Side-chain swaps in a nanobody against an ABM domain-containing protein

The target was an ABM domain-containing protein: MVDIGGVRLSGRMICATKAEADAVRQHLDAHIERTRAEPGCLLFEITPLGGGHAWSVEELWTDAPTFREHQRRAADSAWGRATAGIERRYRVEGLTPED

The starting nanobody, numbered sequentially along its chain, was: EVQLLESGGGEVQPGGSLRLSCAASGFTLGDYAMSWYRQAPGKQREWVSIINYRGATVYAESVKGRFTISRDNAKNTLYLQMSSLRAEDTAVYYCARFRPGTDDSPPGILYYYWGQGTLVTVKP

Structure prediction before any mutation:
Amino acid sequence: MVDIGGVRLSGRMICATKAEADAVRQHLDAHIERTRAEPGCLLFEITPLGGGHAWSVEELWTDAPTFREHQRRAADSAWGRATAGIERRYRVEGLTPED
Amino acid sequence: EVQLLESGGGEVQPGGSLRLSCAASGFTLGDYAMSWYRQAPGKQREWVSIINYRGATVYAESVKGRFTISRDNAKNTLYLQMSSLRAEDTAVYYCARFRPGTDDSPPGILYYYWGQGTLVTVKP
């Protein structure tokens, strides 16, 4: 399902330690609430997987500028600082040179 | 258990209107982004419209100005109001909600809960 015409990010966050997983749990709700209020956010789901150490991540954005602004803001947030070292296996679709 | 049940399909003349409904159970519909998809015979399933957590809506270019997605949270029901119908709108229409992966799911693959679909036929 890739024909929405916006930007899609999908993948997983994979924590190597309990400390990393605790950081996700501590900051996740605020990150979700803020992100879902941002311009261009259509879908933003971060859902725990079994085992307590990984999360499924799914995002849809109306266009590249709103997606890039979200990435900038998220990196500068308490979420971004607390989770910066956590492994992310992401794919991003819908970014083109003409964007 | 998450279930989605579409209804309201039927036959219509070109230029006509139909309203599709999708009754949701097992979750609160207003807490999720919800979508309509359609599949014409012999074609891949294609996205039609989405309504998100805050009521923002987006449409595929082929349906803009003719279709309206909406929901009624008191009835836990998603709608697609279709007008100015054309022969190329003939398809089985599905409502969908994003379904998170499991530990066994490959990363980078989207999963959805789907309804059974409802057939819309626009006569030639």
């Amino acid at each position: 399902m890739v024909d929405i015409g916006g930007v899609r990010l999908s993948g997983r966050m994979i924590c190597a330690t309990k400390a990393e997983a605790d950081a996700v749990r501590q900051h996740l709700d605020a990150h979700i609430e803020r992100t879902r209020a941002e311009p261009g956010c259509l879908l933003f789901e971060i859902t725990p997987l079994g085992g307590g150490h990984a999360w499924s991540v799914e995002e849809l954005w109306t266009d590249a500028p709103t997606f890039r602004e979200h990435q900038r803001r998220a990196a500068d947030s308490a979420w971004g600082r607390a989770t910066a070292g956590i492994e992310r296996r992401y794919r991003v679709e819908g970014l083109t040179p003409e964007d | 258990e998450v279930q989605l049940l579409e209804s309201g399909g039927g036959e219509v003349q070109p230029g006509g209107s139909l309203r599709l409904s999708c009754a949701a159970s097992g979750f609160t519909l207003g807490d999720y982004a919800m979508s309509w998809y359609r599949q014409a015979p012999g074609k891949q399933r294609e996205w039609v419209s989405i309504i998100n957590y805050r009521g923002a809506t987006v449409y595929a270019e082929s349906v803009k100005g003719r279709f309206t997605i909406s929901r009624d949270n008191a009835k836990n029901t998603l709608y697609l109001q279709m007008s100015s119908l054309r022969a190329e709108d003939t398809a089985v229409y599905y409502c969908a909600r994003f379904r998170p992966g499991t530990d066994d799911s490959p990363p980078g693959i989207l999963y959805y809960y789907w309804g059974q679909g409802t057939l819309v036929t626009v006569k030639p």

Every structure and every effect on binding described here came from computation rather than experiment.

The first variant carried Y53M in the nanobody's CDR2. The tyrosine had rested against target R36, L43 and E45 and hydrogen-bonded to E45 and the F44 backbone. The variant scored far below the starting design, which remained the baseline. No reliable pose emerged, plausibly because methionine offered neither a flat ring nor a hydroxyl.

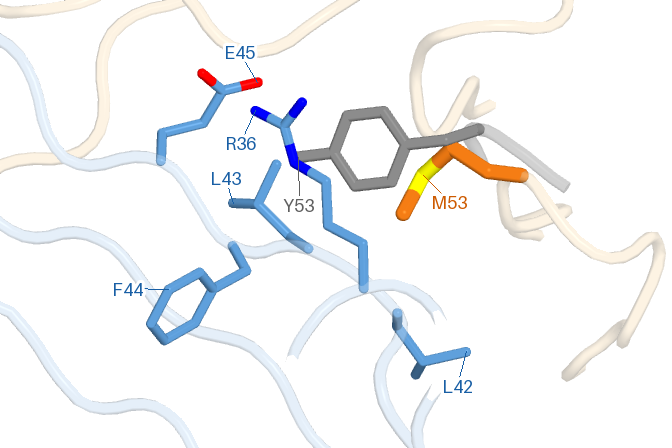
Y53M is shown near target R36, F44 and E45, with the old side chain gray, the new one orange and target residues blue. The close-ups each come from a single predicted structure, whose polar contacts are dashed; the text counts only contacts that most of the models share.

In CDR3, L110F replaced a leucine lying against target R8 and E58. The swap was predicted to improve binding and entered the baseline. Phenylalanine kept both contacts and reached target S10, suggesting that its broader ring covered these strands better.

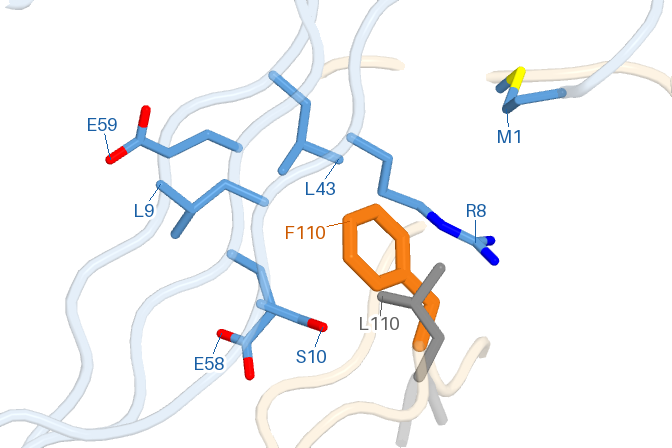
L110F is shown with target R8, S10 and E58.

N52S/F98H changed a CDR2 asparagine that touched target L42 and bonded to the C41 backbone, and a CDR3 phenylalanine against target L43, E45 and E58. The pair scored above the baseline and was carried forward. Serine added a hydrogen bond to the target L42 backbone, while histidine preserved the ring's contacts and hydrogen-bonded to target E58. This comparison alone could not assign the credit.

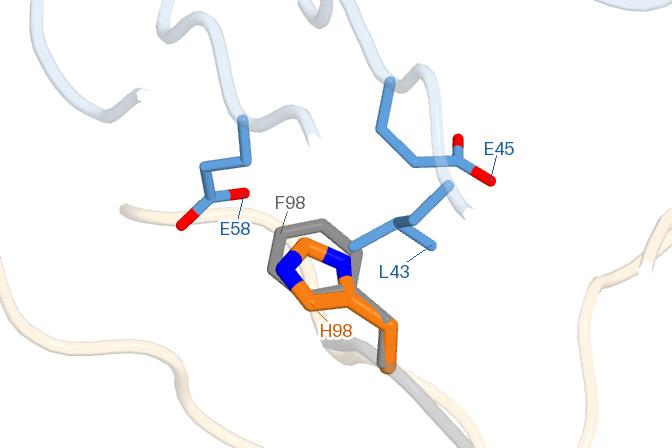
F98H is shown with target L43, E45 and E58.

S52N reverted the serine, which bonded to the backbones of target C41 and L42. Predicted binding was essentially unchanged, and serine stayed. Asparagine lacked the L42 bond at no evident cost, pointing to F98H as the source of the preceding gain. A ring able to donate a hydrogen bond probably suited the target's two glutamates.

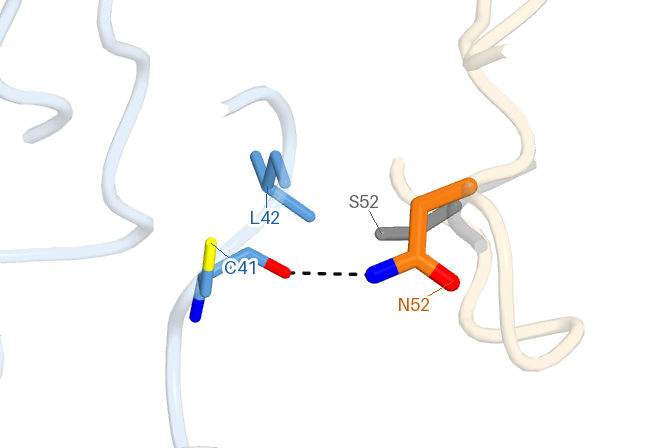
S52N is shown beside target C41 and L42.

H98W/P100H replaced that histidine, bonded to target E58, and a CDR3 proline resting on target T47. The variant was a far poorer predicted binder. Both new rings touched the same residues as before, but the E58 hydrogen bond vanished. That loss, tryptophan's bulk or a loop loosened by removing proline could have been responsible.

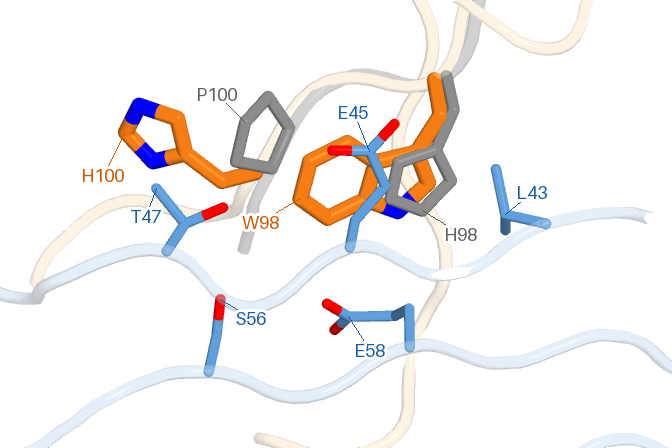
H98W/P100H is shown with target E45, T47 and E58.

S52N/G101L changed the serine beside target C41 and L42 together with a CDR3 glycine that only grazed target L49, S56 and E58. It scored level with the baseline and was not kept. Leucine met target G11, S56 and E58, bonding to E58 through its backbone. Asparagine again lacked the L42 bond, and nanobody F110 lost target S10, so gains and losses may have balanced.

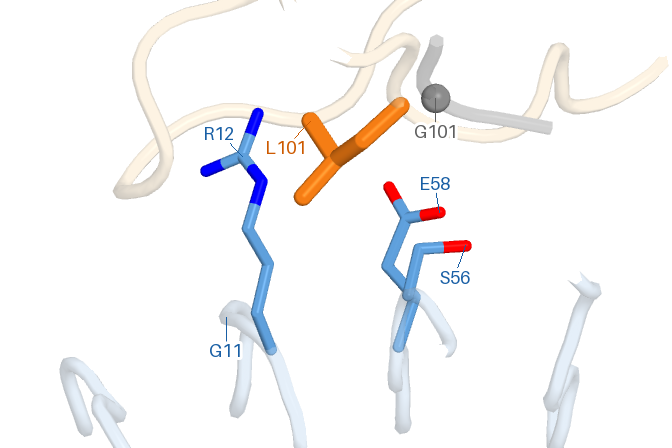
G101L is shown with target G11, R12, S56 and E58.

G101L alone then replaced the same loosely contacting glycine. Predicted binding hardly moved, and the baseline stood. Leucine lay against target S56 and E58 and made the backbone bond, but nanobody F110 again lost target S10, suggesting another exchange of contacts without net benefit.

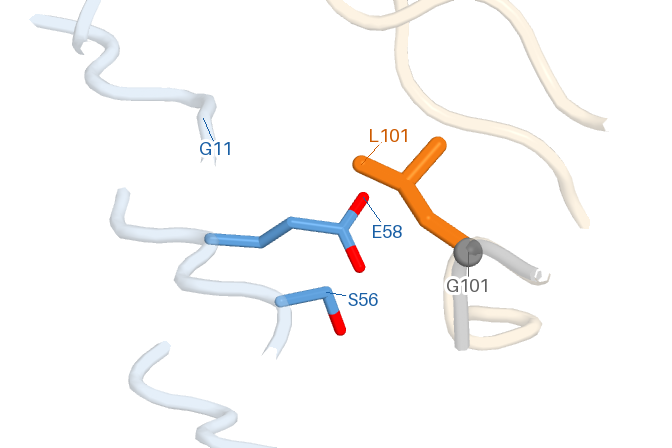
G101L is shown with target G11, S56 and E58.

I109H altered a CDR3 isoleucine that brushed target S10 and E58. The variant was a comparable predicted binder and was set aside. Histidine merely skimmed those residues and target R91, so neither side chain seemed to contribute much.

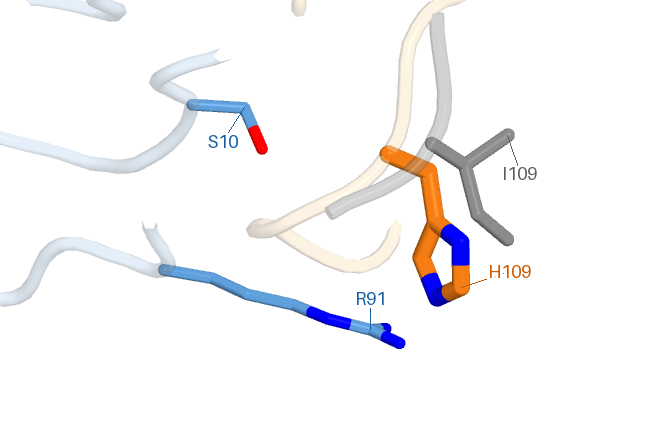
I109H is shown near target S10 and R91.

Y53R exchanged the tyrosine that sat against target R36, L43 and F44 and bonded to E45 and the F44 backbone. The swap was predicted to impair binding severely, and the complex could not be modelled with confidence. Arginine could in principle have paired with target E45, but like methionine it probably could not reproduce the fit of a hydroxyl-bearing ring.

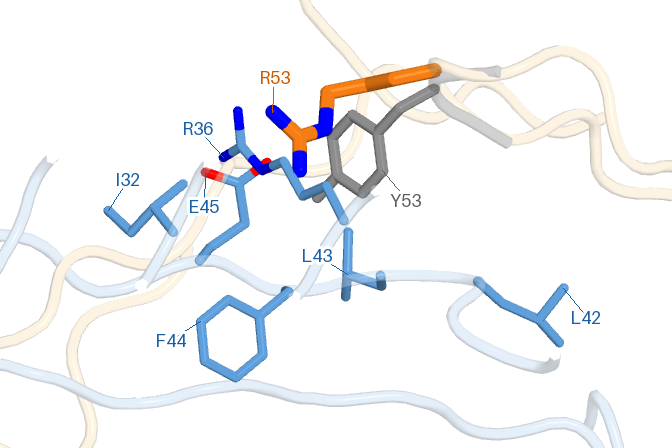
Y53R, laid onto the earlier design's pose, is shown with target R36, F44 and E45.

G101L/S105E changed the glycine near target L49, S56 and E58 and a CDR3 serine whose backbone bonded to target R12. This better predicted binder became the baseline. Leucine contacted S56 and E58 as before, glutamate kept the backbone bond, and nanobody P107 settled against target S10 and G11. Since G101L alone had been neutral, S105E appeared to make the difference, by itself or with the leucine. Attraction to the positively charged R12 was plausible, although no salt bridge was modelled.

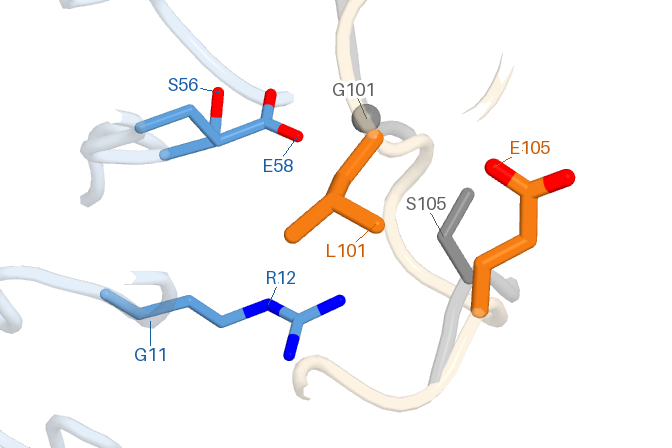
G101L/S105E is shown with target R12, S56 and E58.

E105L replaced that glutamate, whose backbone held target R12. The variant scored below the baseline. Leucine made no lasting contact, and nanobody P107 lost target S10. Serine and glutamate had both supported the R12 bond, so a polar residue may have helped position this stretch of loop.

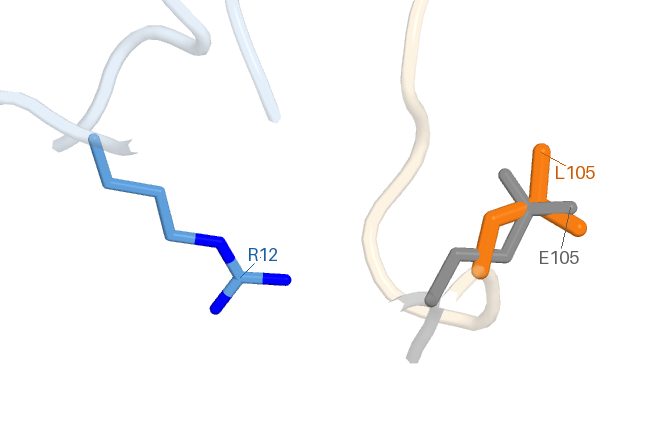
E105L is shown with target R12.

In CDR2, S52G/V58T changed a serine now simply touching target L42 and a valine against target I4 and L42. The pair scored far below the baseline. Glycine made only glancing contact, and threonine kept L42 alone. Nanobody Y53 and L101 also lost their bonds to target E45 and E58, respectively. Added flexibility or a polar group on a hydrophobic patch could have unsettled the interface.

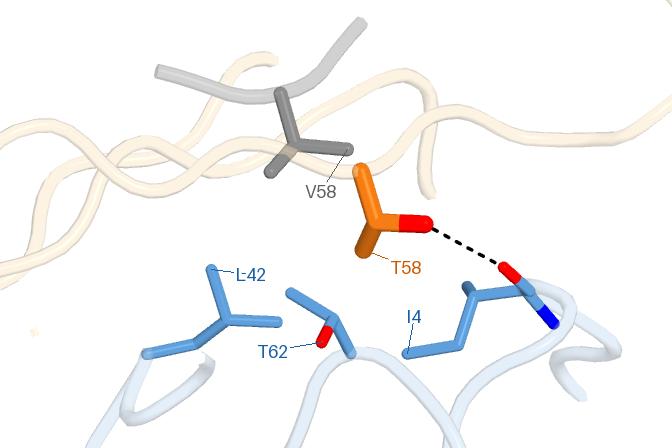
V58T is shown with target I4, L42 and T62.

G108T/F110L replaced a CDR3 glycine whose backbone bonded to target R8 and S10, and the phenylalanine now covering target R8, L43, E58 and L60. It was predicted to impair binding greatly. Threonine lost the S10 bond, leucine did not reach L60, and nanobody H98 lost its bond to target E58. This fitted the earlier preference for phenylalanine, though branched threonine may also have strained the loop.

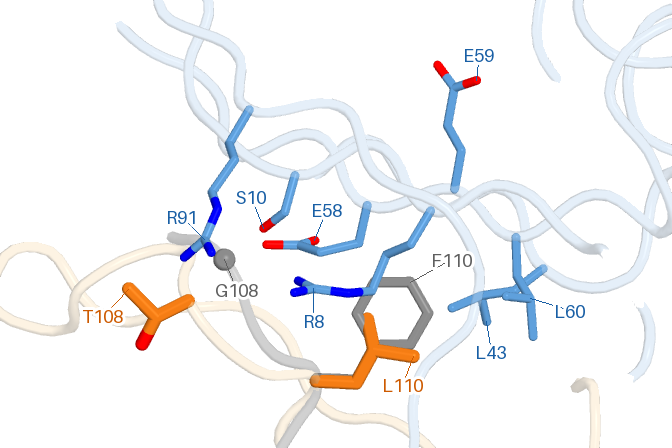
G108T/F110L is shown with target R8, S10, E58 and L60.

R54N/A56L changed a CDR2 arginine leaning on target A37 and an alanine with no consistent partner. The variant scored about the same and was not adopted. Asparagine scarcely reached the target helix, while leucine gained target G40 and L42, possibly compensating.

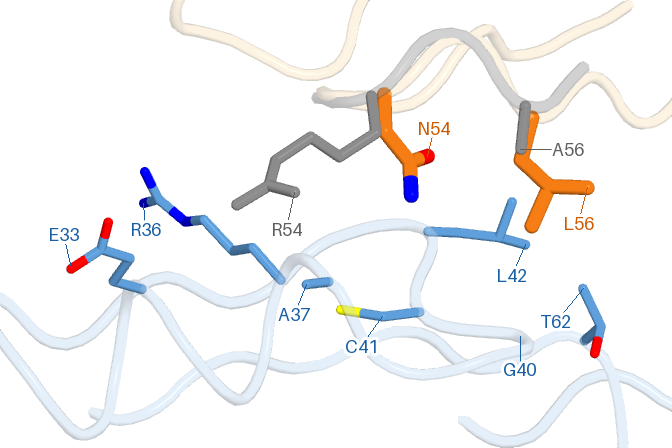
R54N/A56L is shown with target R36, A37, G40 and L42.

H98R/L101I replaced the histidine bonded to target E58 and the leucine against target S56 and E58. The result was a much poorer predicted binder. Arginine formed salt bridges with target E45 and E58, but isoleucine lost both the packing and the backbone bond at E58, and nanobody P107 lost contacts with target S10 and R91. Either arginine's length or isoleucine's branching near the backbone may have displaced the loop.

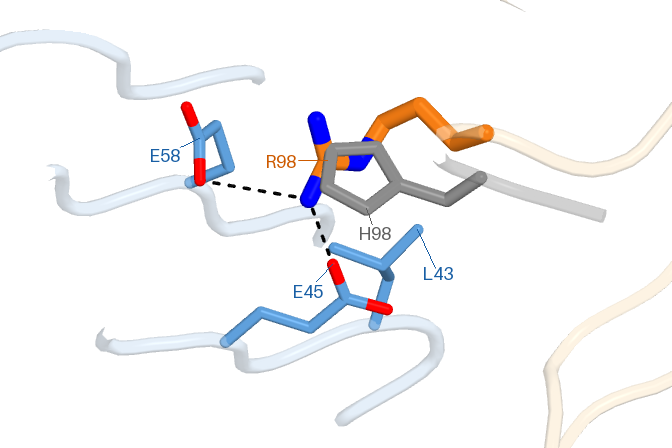
H98R is shown with target L43, E45 and E58.

D103T altered a CDR3 aspartate whose backbone bonded to target R12. Predicted binding stayed similar, and aspartate was retained. Threonine made the same bond, suggesting that the backbone mattered more here than the charge.

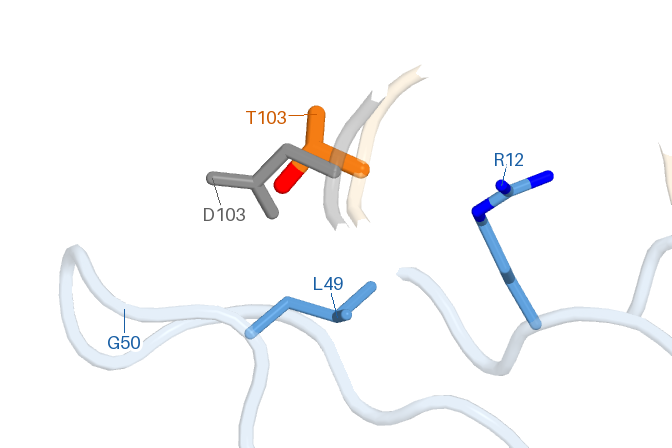
D103T is shown with target R12, L49 and G50.

Y32V/Y53R changed a CDR1 tyrosine lightly touching target E45 and the CDR2 tyrosine bonded to target F44 and E45. The variant scored far below the baseline. The nanobody shifted on the target, and neither new residue held a stable contact. Given its earlier effect alone, Y53R probably sufficed to explain the drop, leaving the effect of Y32V unknown.

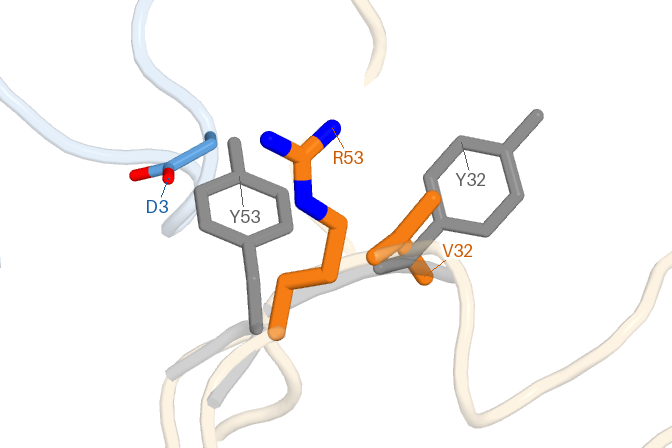
Y32V/Y53R is shown with target D3, with the old nanobody laid onto the new pose.

The best design overall carried N52S/F98H/G101L/S105E/L110F. It scored far above the start and had a confidently predicted interface. Its sequence was: EVQLLESGGGEVQPGGSLRLSCAASGFTLGDYAMSWYRQAPGKQREWVSIISYRGATVYAESVKGRFTISRDNAKNTLYLQMSSLRAEDTAVYYCARHRPLTDDEPPGIFYYYWGQGTLVTVKP

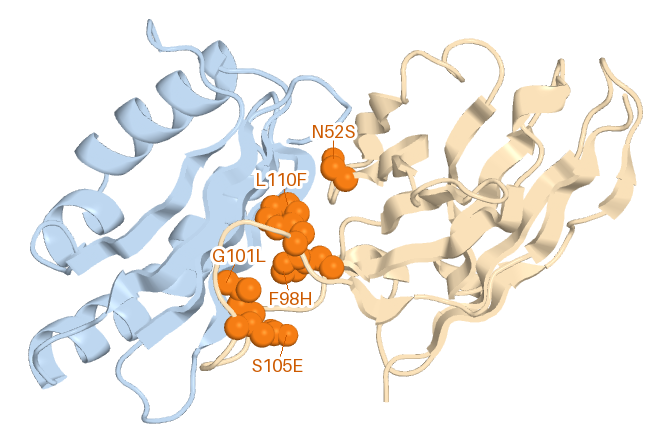
The whole final complex is shown with the target pale blue, the nanobody pale orange and side chains differing from the start as orange spheres.

For this target, the predictions favored three rings on the nanobody: tyrosine at 53 for packing and hydrogen bonding around target F44 and E45, histidine at 98 beside the acidic target E45 and E58, and phenylalanine at 110 across the strands bearing target R8 and L60. They also favored glutamate at 105, alongside leucine at 101, in a CDR3 whose backbone bonded to target R8, S10, R12 and R91. Hydrophobic nanobody residues W47, I50 and V58 covered target I4 and L42, though only V58 was ever varied.

The predictions tolerated serine or asparagine at 52, as well as D103T, I109H and R54N/A56L. They argued against methionine or arginine at 53 and leucine at 105. On the less certain evidence of paired swaps, they also disfavored larger residues at 98, removing P100 or G108, isoleucine at 101, and glycine at 52 with threonine at 58. Added contacts, even salt bridges, did not reliably improve predicted binding when existing ones were lost.